# Editing a minibinder against NusB

The target is the transcription antitermination protein NusB from unclassified Candidatus Dependentiae.

Target sequence: MENSNGNHENIPVKVTELSRKDVRALIYHLLYSVECFDYQSSLNSIVANYNRFYDLDIAEDGEVFNITESVIESRKKLDEVIKPLLANWKLERLSVSTHLILRLAIWELLNTDIAPNIVLNEAIELSKGFSEKDAYKFVNGVLDEALKHLDELKKHK

Starting binder sequence: MSPEAERLAGALAVSHFRPDEEPDLESVRREFPDADDEAIEVILEARRSQWRLYLRLTRRRRRR

Structure prediction before any mutation:
């Protein structure tokens, strides 16, 4: 496919050199694609498309692939953590984008040493960039509740 | 819109993956003339998200 901006030489983007914000955005989009294909396409084939169209070098033994795979494999557990945080909202009423942003954020809270306030702020930034208008307010409320109960969430992971 | 319909619209959006151009409503309507307004909105927003990711990941290279 021709580049609409003319014939520029693309320099491959090394995934290991991406900012942490860009890594999260990439993981979110991989999760989105997997979800929309209802897990009928392998993560390998989806990653191959992203590498081709974005000029990336996502490796199957790399951080991006491993985190994405882990979120996918634990999605039922992540959803069980999310459900009580939703108060009067049902899980199935979440947009696909908001749901996946929450899955990634909860995964980070449970599986990394990233400061919880940073996880919350980065999830808000994802929602502002890639989810519906004002979804970030909802994401903030859900994750703020998660932070109040973080020690309990880690015991039940 | 049902979760299944939203996922189908999202799959349509990413199946015609063209992240290097900003999507617009008119072109999405031409590509999917039988889709209702809700499906068109989901497709358009999914492609806008792909475009914003493209801008973030390639911003240093687009000027060349």
């Amino acid at each position: 496919m021709e580049n609409s901006n003319g014939n520029h030489e693309n320099i491959p983007v090394k995934v290991t050199e991406l900012s942490r914000k860009d890594v999260r955005a990439l993981i979110y989009h991989l999760l989105y694609s997997v979800e929309c294909f209802d897990y009928q396409s392998s993560l390998n084939s989806i990653v191959a498309n992203y590498n081709r169209f974005y000029d990336l070098d996502i490796a199957e033994d790399g951080e991006v692939f491993n985190i994405t795979e882990s979120v996918i494999e634990s999605r039922k557990k992540l959803d069980e953590v999310i459900k009580p945080l939703l108060a009067n909202w049902k899980l199935e009423r979440l947009s696909v984008s908001t749901h996946l942003i929450l899955r990634l954020a909860i995964w980070e809270l449970l599986n990394t040493d990233i400061a919880p306030n940073i996880v919350l702020n980065e999830a808000i930034e994802l929602s502002k960039g890639f989810s519906e208008k004002d979804a970030y307010k909802f994401v903030n409320g859900v994750l703020d509740e998660a932070l109040k109960h973080l020690d309990e969430l880690k015991k039940h992971k | 819109m049902s979760p299944e319909a939203e996922r189908l619209a999202g799959a349509l959006a990413v199946s015609h993956f063209r992240p290097d151009e900003e999507p617009d409503l008119e072109s999405v309507r031409r590509e999917f003339p039988d889709a209702d307004d809700e499906a068109i909105e989901v497709i358009l927003e999914a492609r806008r998200s792909q475009w914003r990711l493209y801008l973030r990941l390639t911003r240093r290279r687009r000027r060349r």

Nothing here was tested at the bench: every structure and every change in binding is a model's prediction.

## R18F and L57A

The binder's loop residue Arg18 has no steady partner, while its Leu57, in helix 3, rests against the target's Leu18, Asp22, Tyr54 and Leu56. Predicted affinity falls sharply, and the mutant has no reliable docked position. Alanine probably leaves this largely greasy patch uncovered, though R18F may contribute.

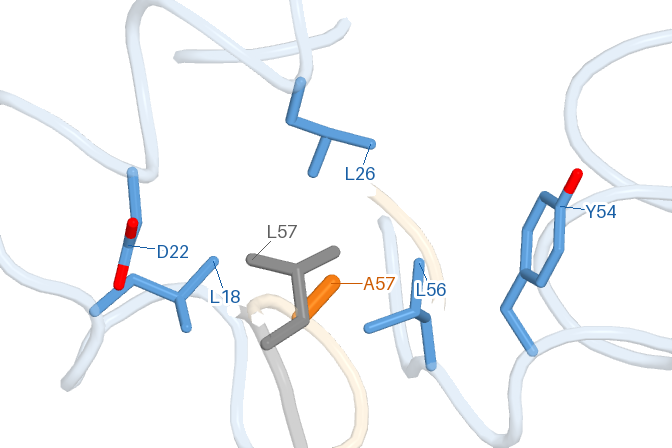
L57A near the target's Leu18, Asp22, Tyr54 and Leu56, with the old side chain gray, the new one orange and target residues blue. Dashes in these pictures mark polar contacts in a single prediction; the text counts only contacts that most of the models share.

## D20S, A46T and R52K

The binder's Asp20, in a loop, makes no lasting contact. In helix 3, Ala46 touches the target's Tyr32, and Arg52 hydrogen-bonds to the backbone of target Gly129. This mutant comes out ahead in the prediction and becomes the parent sequence.

Ser20 stays free, Lys52 keeps the backbone bond, and Thr46 adds a hydrogen bond to Tyr32. Elsewhere, binder Phe17 gains packing on target Asn49 and Tyr50, while binder Gln50 loses its side-chain bonds. Threonine's hydroxyl plausibly helps, but no edit is tested alone.

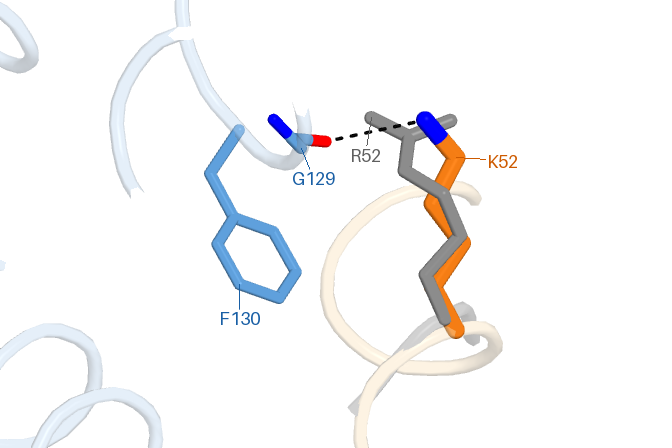
R52K beside the target's Gly129 and Phe130.

## P3E, Q50N and R59K

Pro3, in binder helix 1, grazes the target's Glu92, Leu94 and Val96. In helix 3, Gln50 makes a backbone hydrogen bond with target Tyr54, and Arg59 has no steady partner. Predicted affinity decreases, so the parent sequence stays.

Asn50 adds bonds to the target's Tyr50 and Tyr54, and Lys59 remains free. Glu3, however, lies near target Glu35, and repulsion between the acids may outweigh the gains.

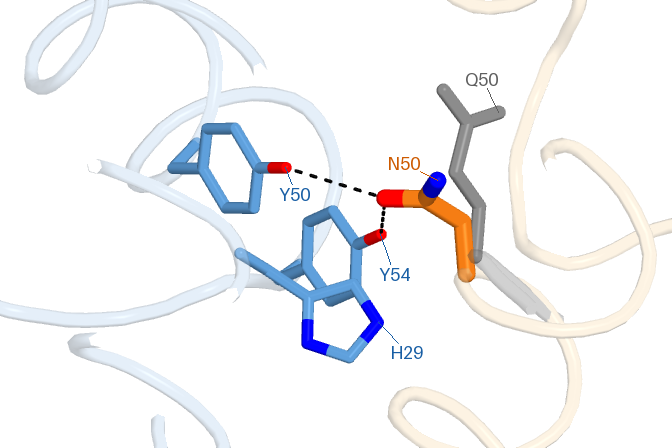
Q50N with the target's His29, Tyr50 and Tyr54.

## S15N, R56F and L57A

The binder's Ser15, in helix 1, touches target Phe37. In helix 3, Arg56 forms a salt bridge with target Asp22, and Leu57 packs on Leu18, Asp22 and Leu56. The mutant comes out far behind in the prediction, with no dependable placement. Losing both the charge pair and the adjacent packing is a likely cause.

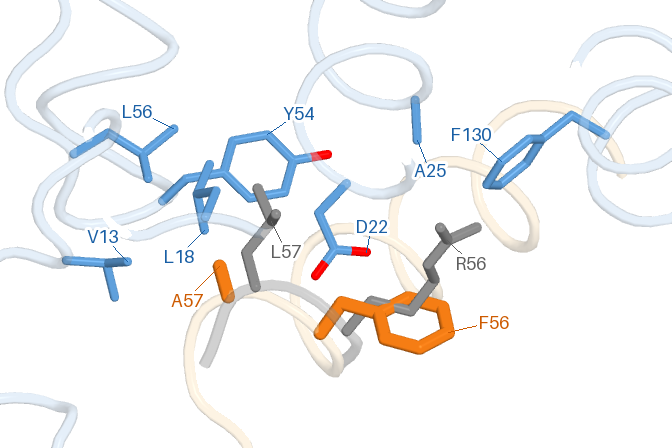
L57A and R56F, overlaid on the parent's pose, near the target's Leu18, Asp22, Leu56 and Phe130.

## Y54A, R56N and L57S

The binder's Tyr54 lies against the target's own Tyr54, close along helix 3 to the Arg56 salt bridge and the Leu57 packing. Predicted affinity falls steeply, and no trustworthy complex emerges. The smaller replacements probably strip too much nonpolar surface and charge from this helix.

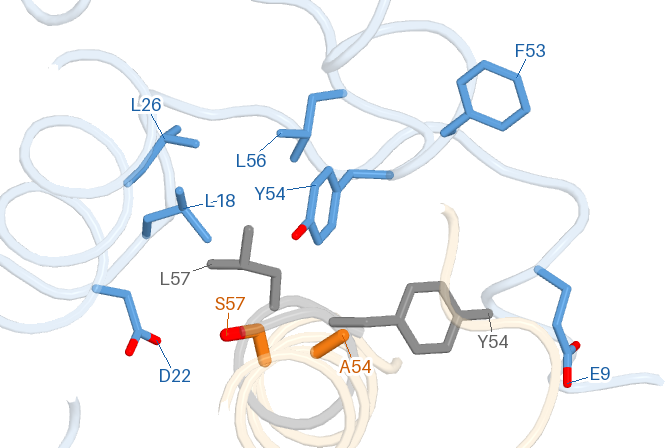
L57S and Y54A, overlaid on the parent's pose, near the target's Leu18, Phe53, Tyr54 and Leu56.

## A11F and F17T

Ala11, in binder helix 1, touches target Cys36, and the loop residue Phe17 covers the target's Asn49, Tyr50, Phe53 and Tyr54. Predicted affinity decreases. Phe11 reaches target Phe37 as well as Cys36, but Thr17 only brushes Phe53, suggesting that the new ring cannot repay the loss of the old one.

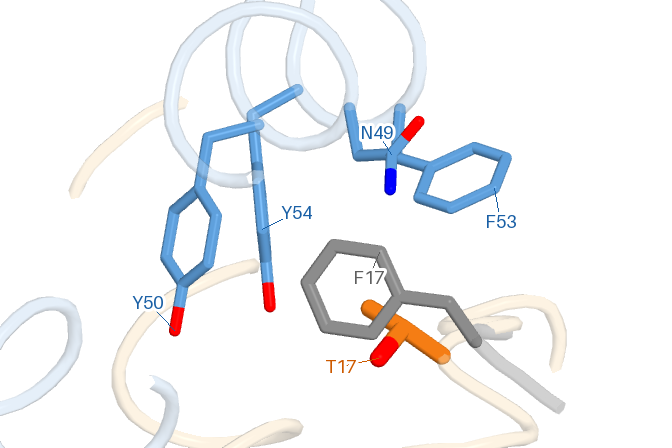
F17T beside the target's Asn49, Tyr50, Phe53 and Tyr54.

## P19F and L53F

The binder's loop residue Pro19 sits on target Phe53 and Tyr54, while Leu53, in helix 3, nestles among the target's Ala25, Leu26, His29 and Tyr54. Predicted affinity falls by a wide margin.

Both new rings keep those partners, and the one at 53 adds target Phe130, but binder Phe17 slips off Tyr50 and Tyr54. Replacing the rigid proline may disturb the loop.

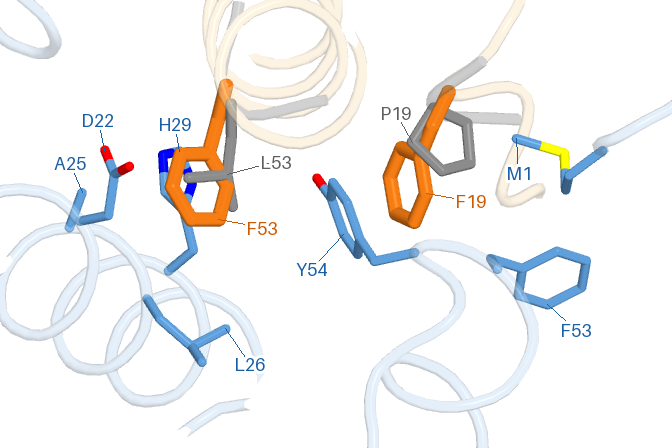
L53F and P19F with the target's Ala25, Leu26, His29, Phe53 and Tyr54.

## L53Y and R56M

These edits replace the binder's Leu53, in the pocket by target Leu26, and its Arg56, paired with target Asp22. The prediction puts the mutant far behind. Binder Tyr53 keeps the packing, reaches Phe130 and bonds to the Asp22 backbone, but Met56 only skims Asp22 and Phe130. The missing salt bridge is a plausible cost, as is burying a hydroxyl.

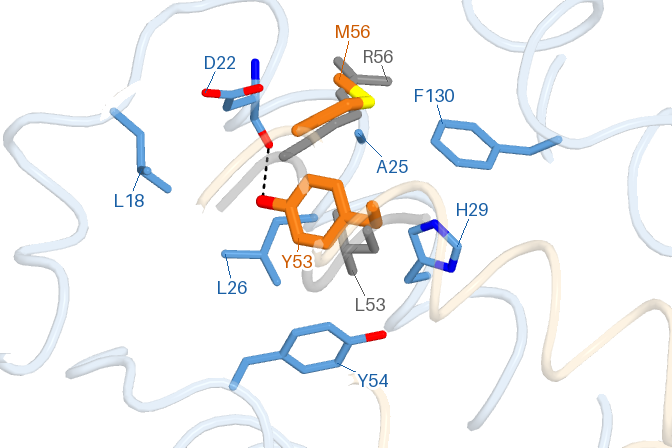
L53Y and R56M among the target's Asp22, Ala25, Leu26, His29 and Phe130.

## Q50E, L53F and Y54T

The binder's Gln50, Leu53 and Tyr54 all contact target Tyr54, the first through a backbone bond and the others by packing. Predicted affinity decreases greatly, and the model cannot place the mutant with confidence. The added charge or the lost tyrosine ring could be responsible, and the share of L53F is unclear.

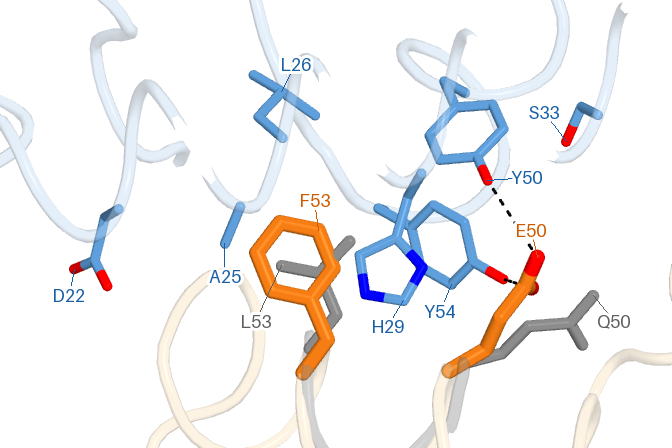
L53F and Q50E near the target's Leu26, His29, Tyr50 and Tyr54.

## P3R and L53F

The binder's Pro3 lies loosely by the target's Glu92, Leu94 and Val96, and its Leu53 occupies the pocket by Leu26 and His29. Predicted affinity rises, and both edits enter the parent sequence.

Arg3 forms a salt bridge with target Glu35, displacing binder Arg7 from that role. It also bonds to His99 and the Leu94 backbone and lies along Val96. Binder Phe53 extends the pocket contacts to Phe130. A positive charge seems to suit the site where glutamate met a like charge. L53F is evidently tolerated, so its earlier setbacks may stem from the accompanying edits.

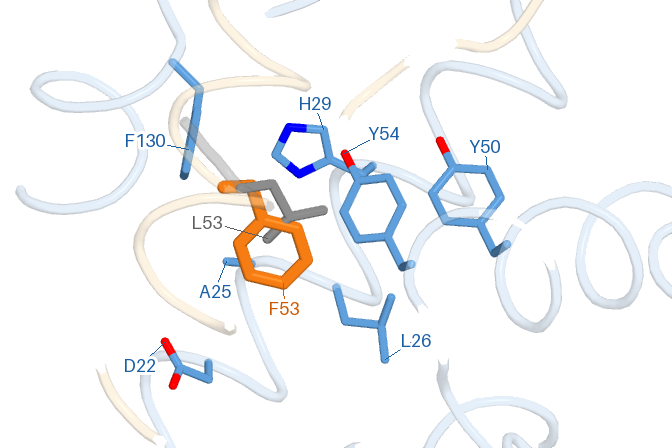
L53F among the target's Ala25, Leu26, His29, Tyr54 and Phe130.

## S49F, Q50N and Y54R

In binder helix 3, Ser49 grazes target His29 and Phe130, Gln50 keeps its backbone bond to target Tyr54, and the binder's Tyr54 lightly touches target Phe53 and Tyr54. Predicted affinity falls heavily, with no credible binding mode. A ring at 49 may crowd the interface, although the old contacts do not settle the cause.

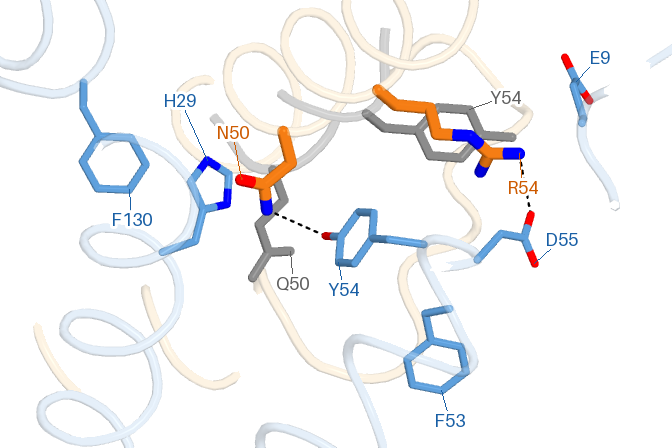
Y54R and Q50N near the target's His29, Phe53, Tyr54 and Asp55.

## V14L and R18N

Val14, in binder helix 1, packs against target Tyr32 and Phe37, while Arg18 has no lasting partner. Predicted affinity is essentially unchanged, and the parent sequence is kept. Leu14 adds the target's Ser33 and Cys36, and Asn18 brushes its Phe53. There appears to be room for leucine, with no clear reward.

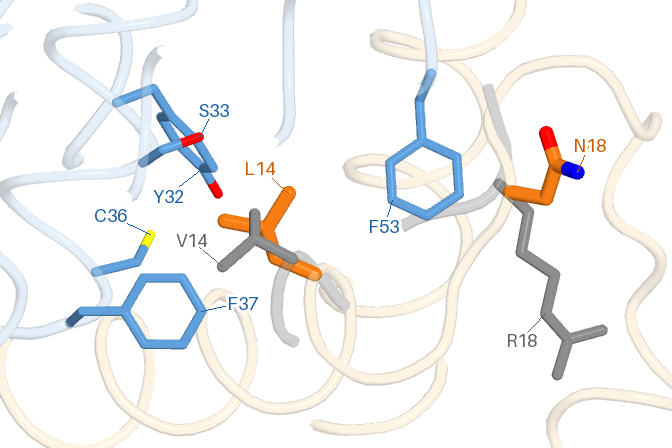
V14L and R18N with the target's Tyr32, Ser33, Cys36, Phe37 and Phe53.

## E6S and F17W

Glu6, in binder helix 1, packs on target Ser95 and Val96 and bonds to the Val96 backbone. Binder Phe17 covers the aromatic patch around target Tyr50. The mutant comes out well behind in the prediction. Ser6 loses its grip, and Trp17 retains only a glancing contact with target Phe53. Serine is probably too short and tryptophan too bulky.

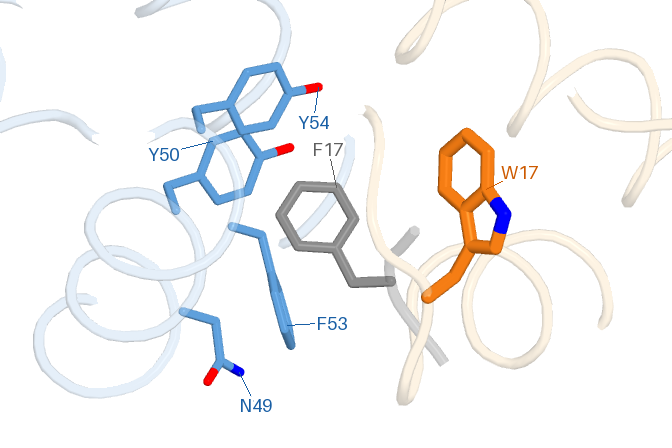
F17W near the target's Asn49, Tyr50, Phe53 and Tyr54.

## A11E and P19Q

The binder's Ala11 touches target Cys36 and Phe37, and its Pro19 rests on Phe53 and Tyr54. Predicted affinity falls. Glu11 keeps its neighbours, while Gln19 bonds to the target's Phe53 backbone but leaves Tyr54. Polar groups probably suit these nonpolar contacts less well.

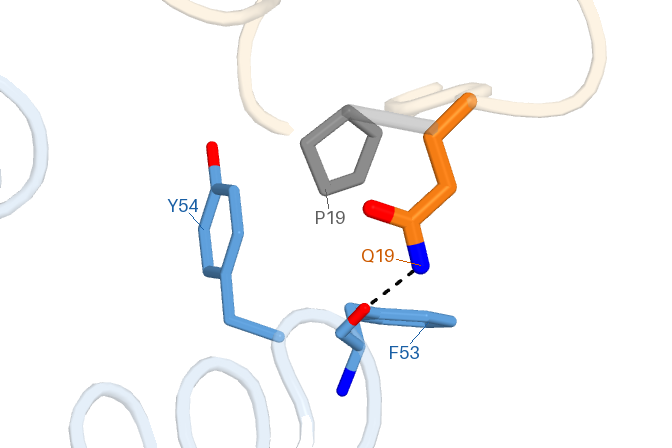
P19Q beside the target's Phe53 and Tyr54.

## A11D, F17E and R56H

The binder's Ala11 packs by target Phe37, Phe17 covers the aromatic patch, and Arg56 pairs with target Asp22. Predicted affinity decreases sharply.

The binder shifts, and its Arg3 loses the Glu35 salt bridge. Asp11 and Glu17 make little or no contact, while His56 hydrogen-bonds to Asp22 and packs on Ala25 and Phe130. Acids facing hydrophobic surfaces, together with the lost charge at 56, likely unsettle the complex.

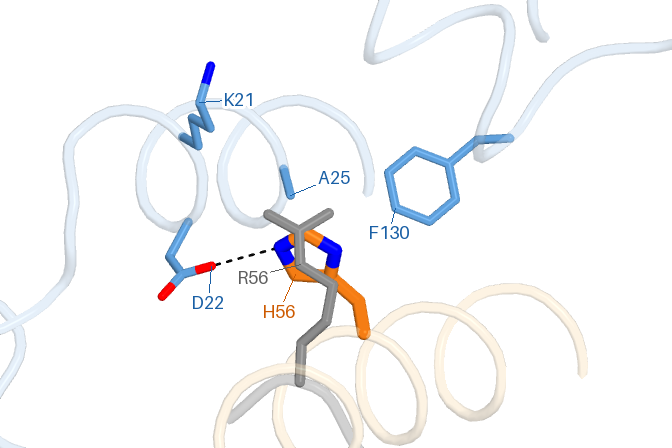
R56H with the target's Lys21, Asp22, Ala25 and Phe130.

## R3Q, K52R and F53W

The binder's Arg3 pairs with target Glu35, Lys52 bonds to the Gly129 backbone, and Phe53 fills the pocket by Leu26. This mutant ends far behind in the prediction.

Gln3 keeps the bonds to Leu94 and His99 but cedes the salt bridge to binder Arg7, and Arg52 hardly reaches Gly129. Trp53 bonds to Asp22, yet the binder's Gln50 and Leu57 lose contact with target Tyr54, hinting that the larger ring displaces helix 3.

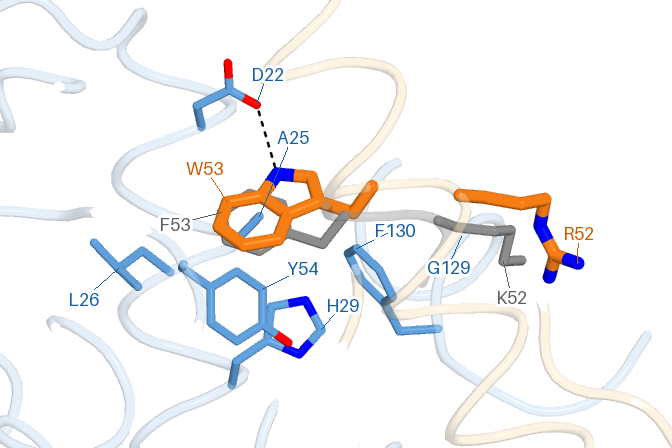
F53W and K52R near the target's Asp22, Leu26, His29, Gly129 and Phe130.

## R3F, Q50E and R63A

Binder Arg3 engages the target's Glu35, Leu94, Val96 and His99, Gln50 bonds to Tyr54, and Arg63, in the tail, pairs with Glu2. Predicted affinity falls a long way. Phe3 retains only Val96, and Ala63 has no steady partner. Glu50 bonds to the target's His29, Tyr50 and Tyr54, apparently too little to replace the arginines.

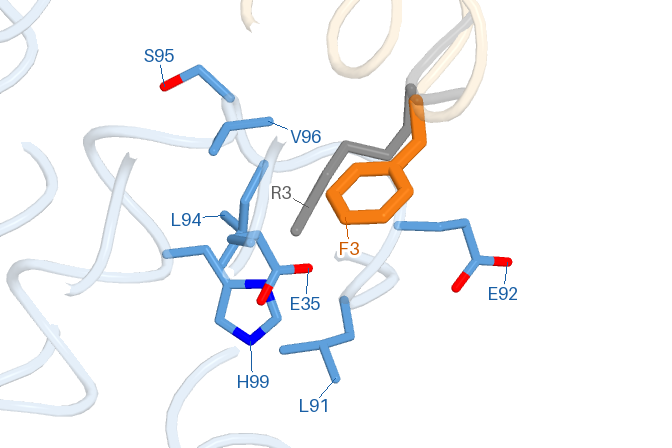
R3F among the target's Glu35, Leu94, Val96 and His99.

## E6L and R62L

The binder's Glu6 holds the backbone of target Val96, and its tail residue Arg62 lies against target Asn7 and His8. The decrease in predicted affinity is large. Neither leucine keeps a steady contact. Leucine cannot accept a side-chain hydrogen bond, which, alongside E6S, suggests that position 6 needs both reach and polarity.

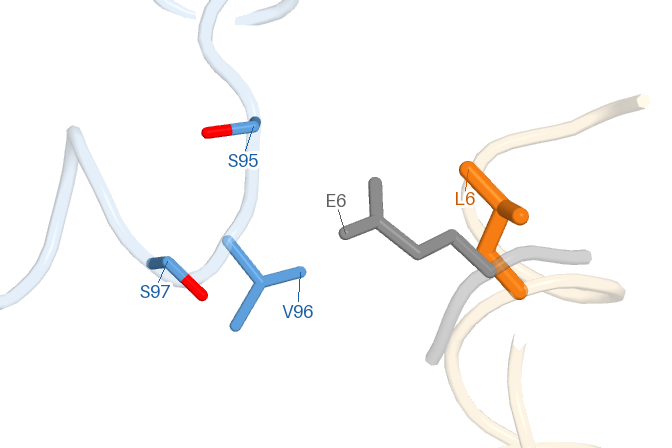
E6L near the target's Ser95, Val96 and Ser97.

## R7W and L57F

Arg7, in binder helix 1, packs on the target's Glu35, Cys36 and Asp38 and bonds to the Cys36 backbone. Binder Leu57 touches target Asp22, Tyr54 and Leu56. Predicted affinity falls drastically, leaving no reliable docking. Tryptophan removes a positive charge from acidic surroundings, and phenylalanine may fit poorly at 57; either could be responsible.

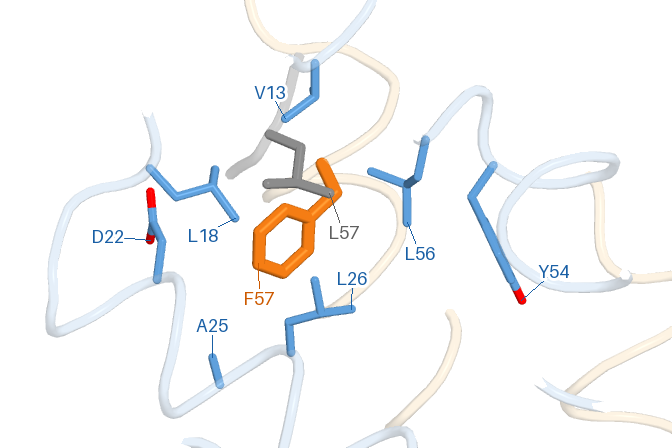
L57F near the target's Leu18, Asp22, Tyr54 and Leu56.

## What NusB wants from a binder

The best design carries P3R, D20S, A46T, R52K and L53F. Its modelled interface is confident, and it comes out far ahead of the start in the prediction.

Final binder sequence: MSREAERLAGALAVSHFRPSEEPDLESVRREFPDADDEAIEVILETRRSQWKFYLRLTRRRRRR

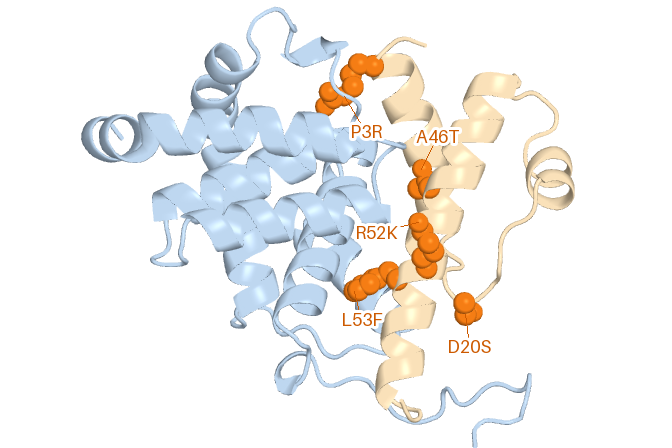
The final complex, with the target pale blue, the binder pale orange and side chains that differ from the start as orange spheres.

Because the edits came in groups, each preference is an inference. In binder helix 1, the predictions favor arginines at 3 and 7 near target Glu35, glutamate at 6 for the Val96 backbone, and modest nonpolar residues at 11 and 14 against Phe37. In the loop, they favor Phe17 and Pro19 over the target's aromatic patch.

In binder helix 3, they favor Thr46 beside target Tyr32, Lys52 by Gly129, phenylalanine or leucine at 53 in the Leu26 pocket, and Arg56 opposite Asp22. Leucine at 57 also looks worth keeping, since every mutant that replaces it loses a reliable placement, as does every mutant that replaces binder Tyr54.

The predictions argue against acids at binder positions 3, 11 and 17, tryptophan at 17 or 53, and giving up the charge at 56. Extra hydrogen bonds do not appear to compensate for lost packing or salt bridges.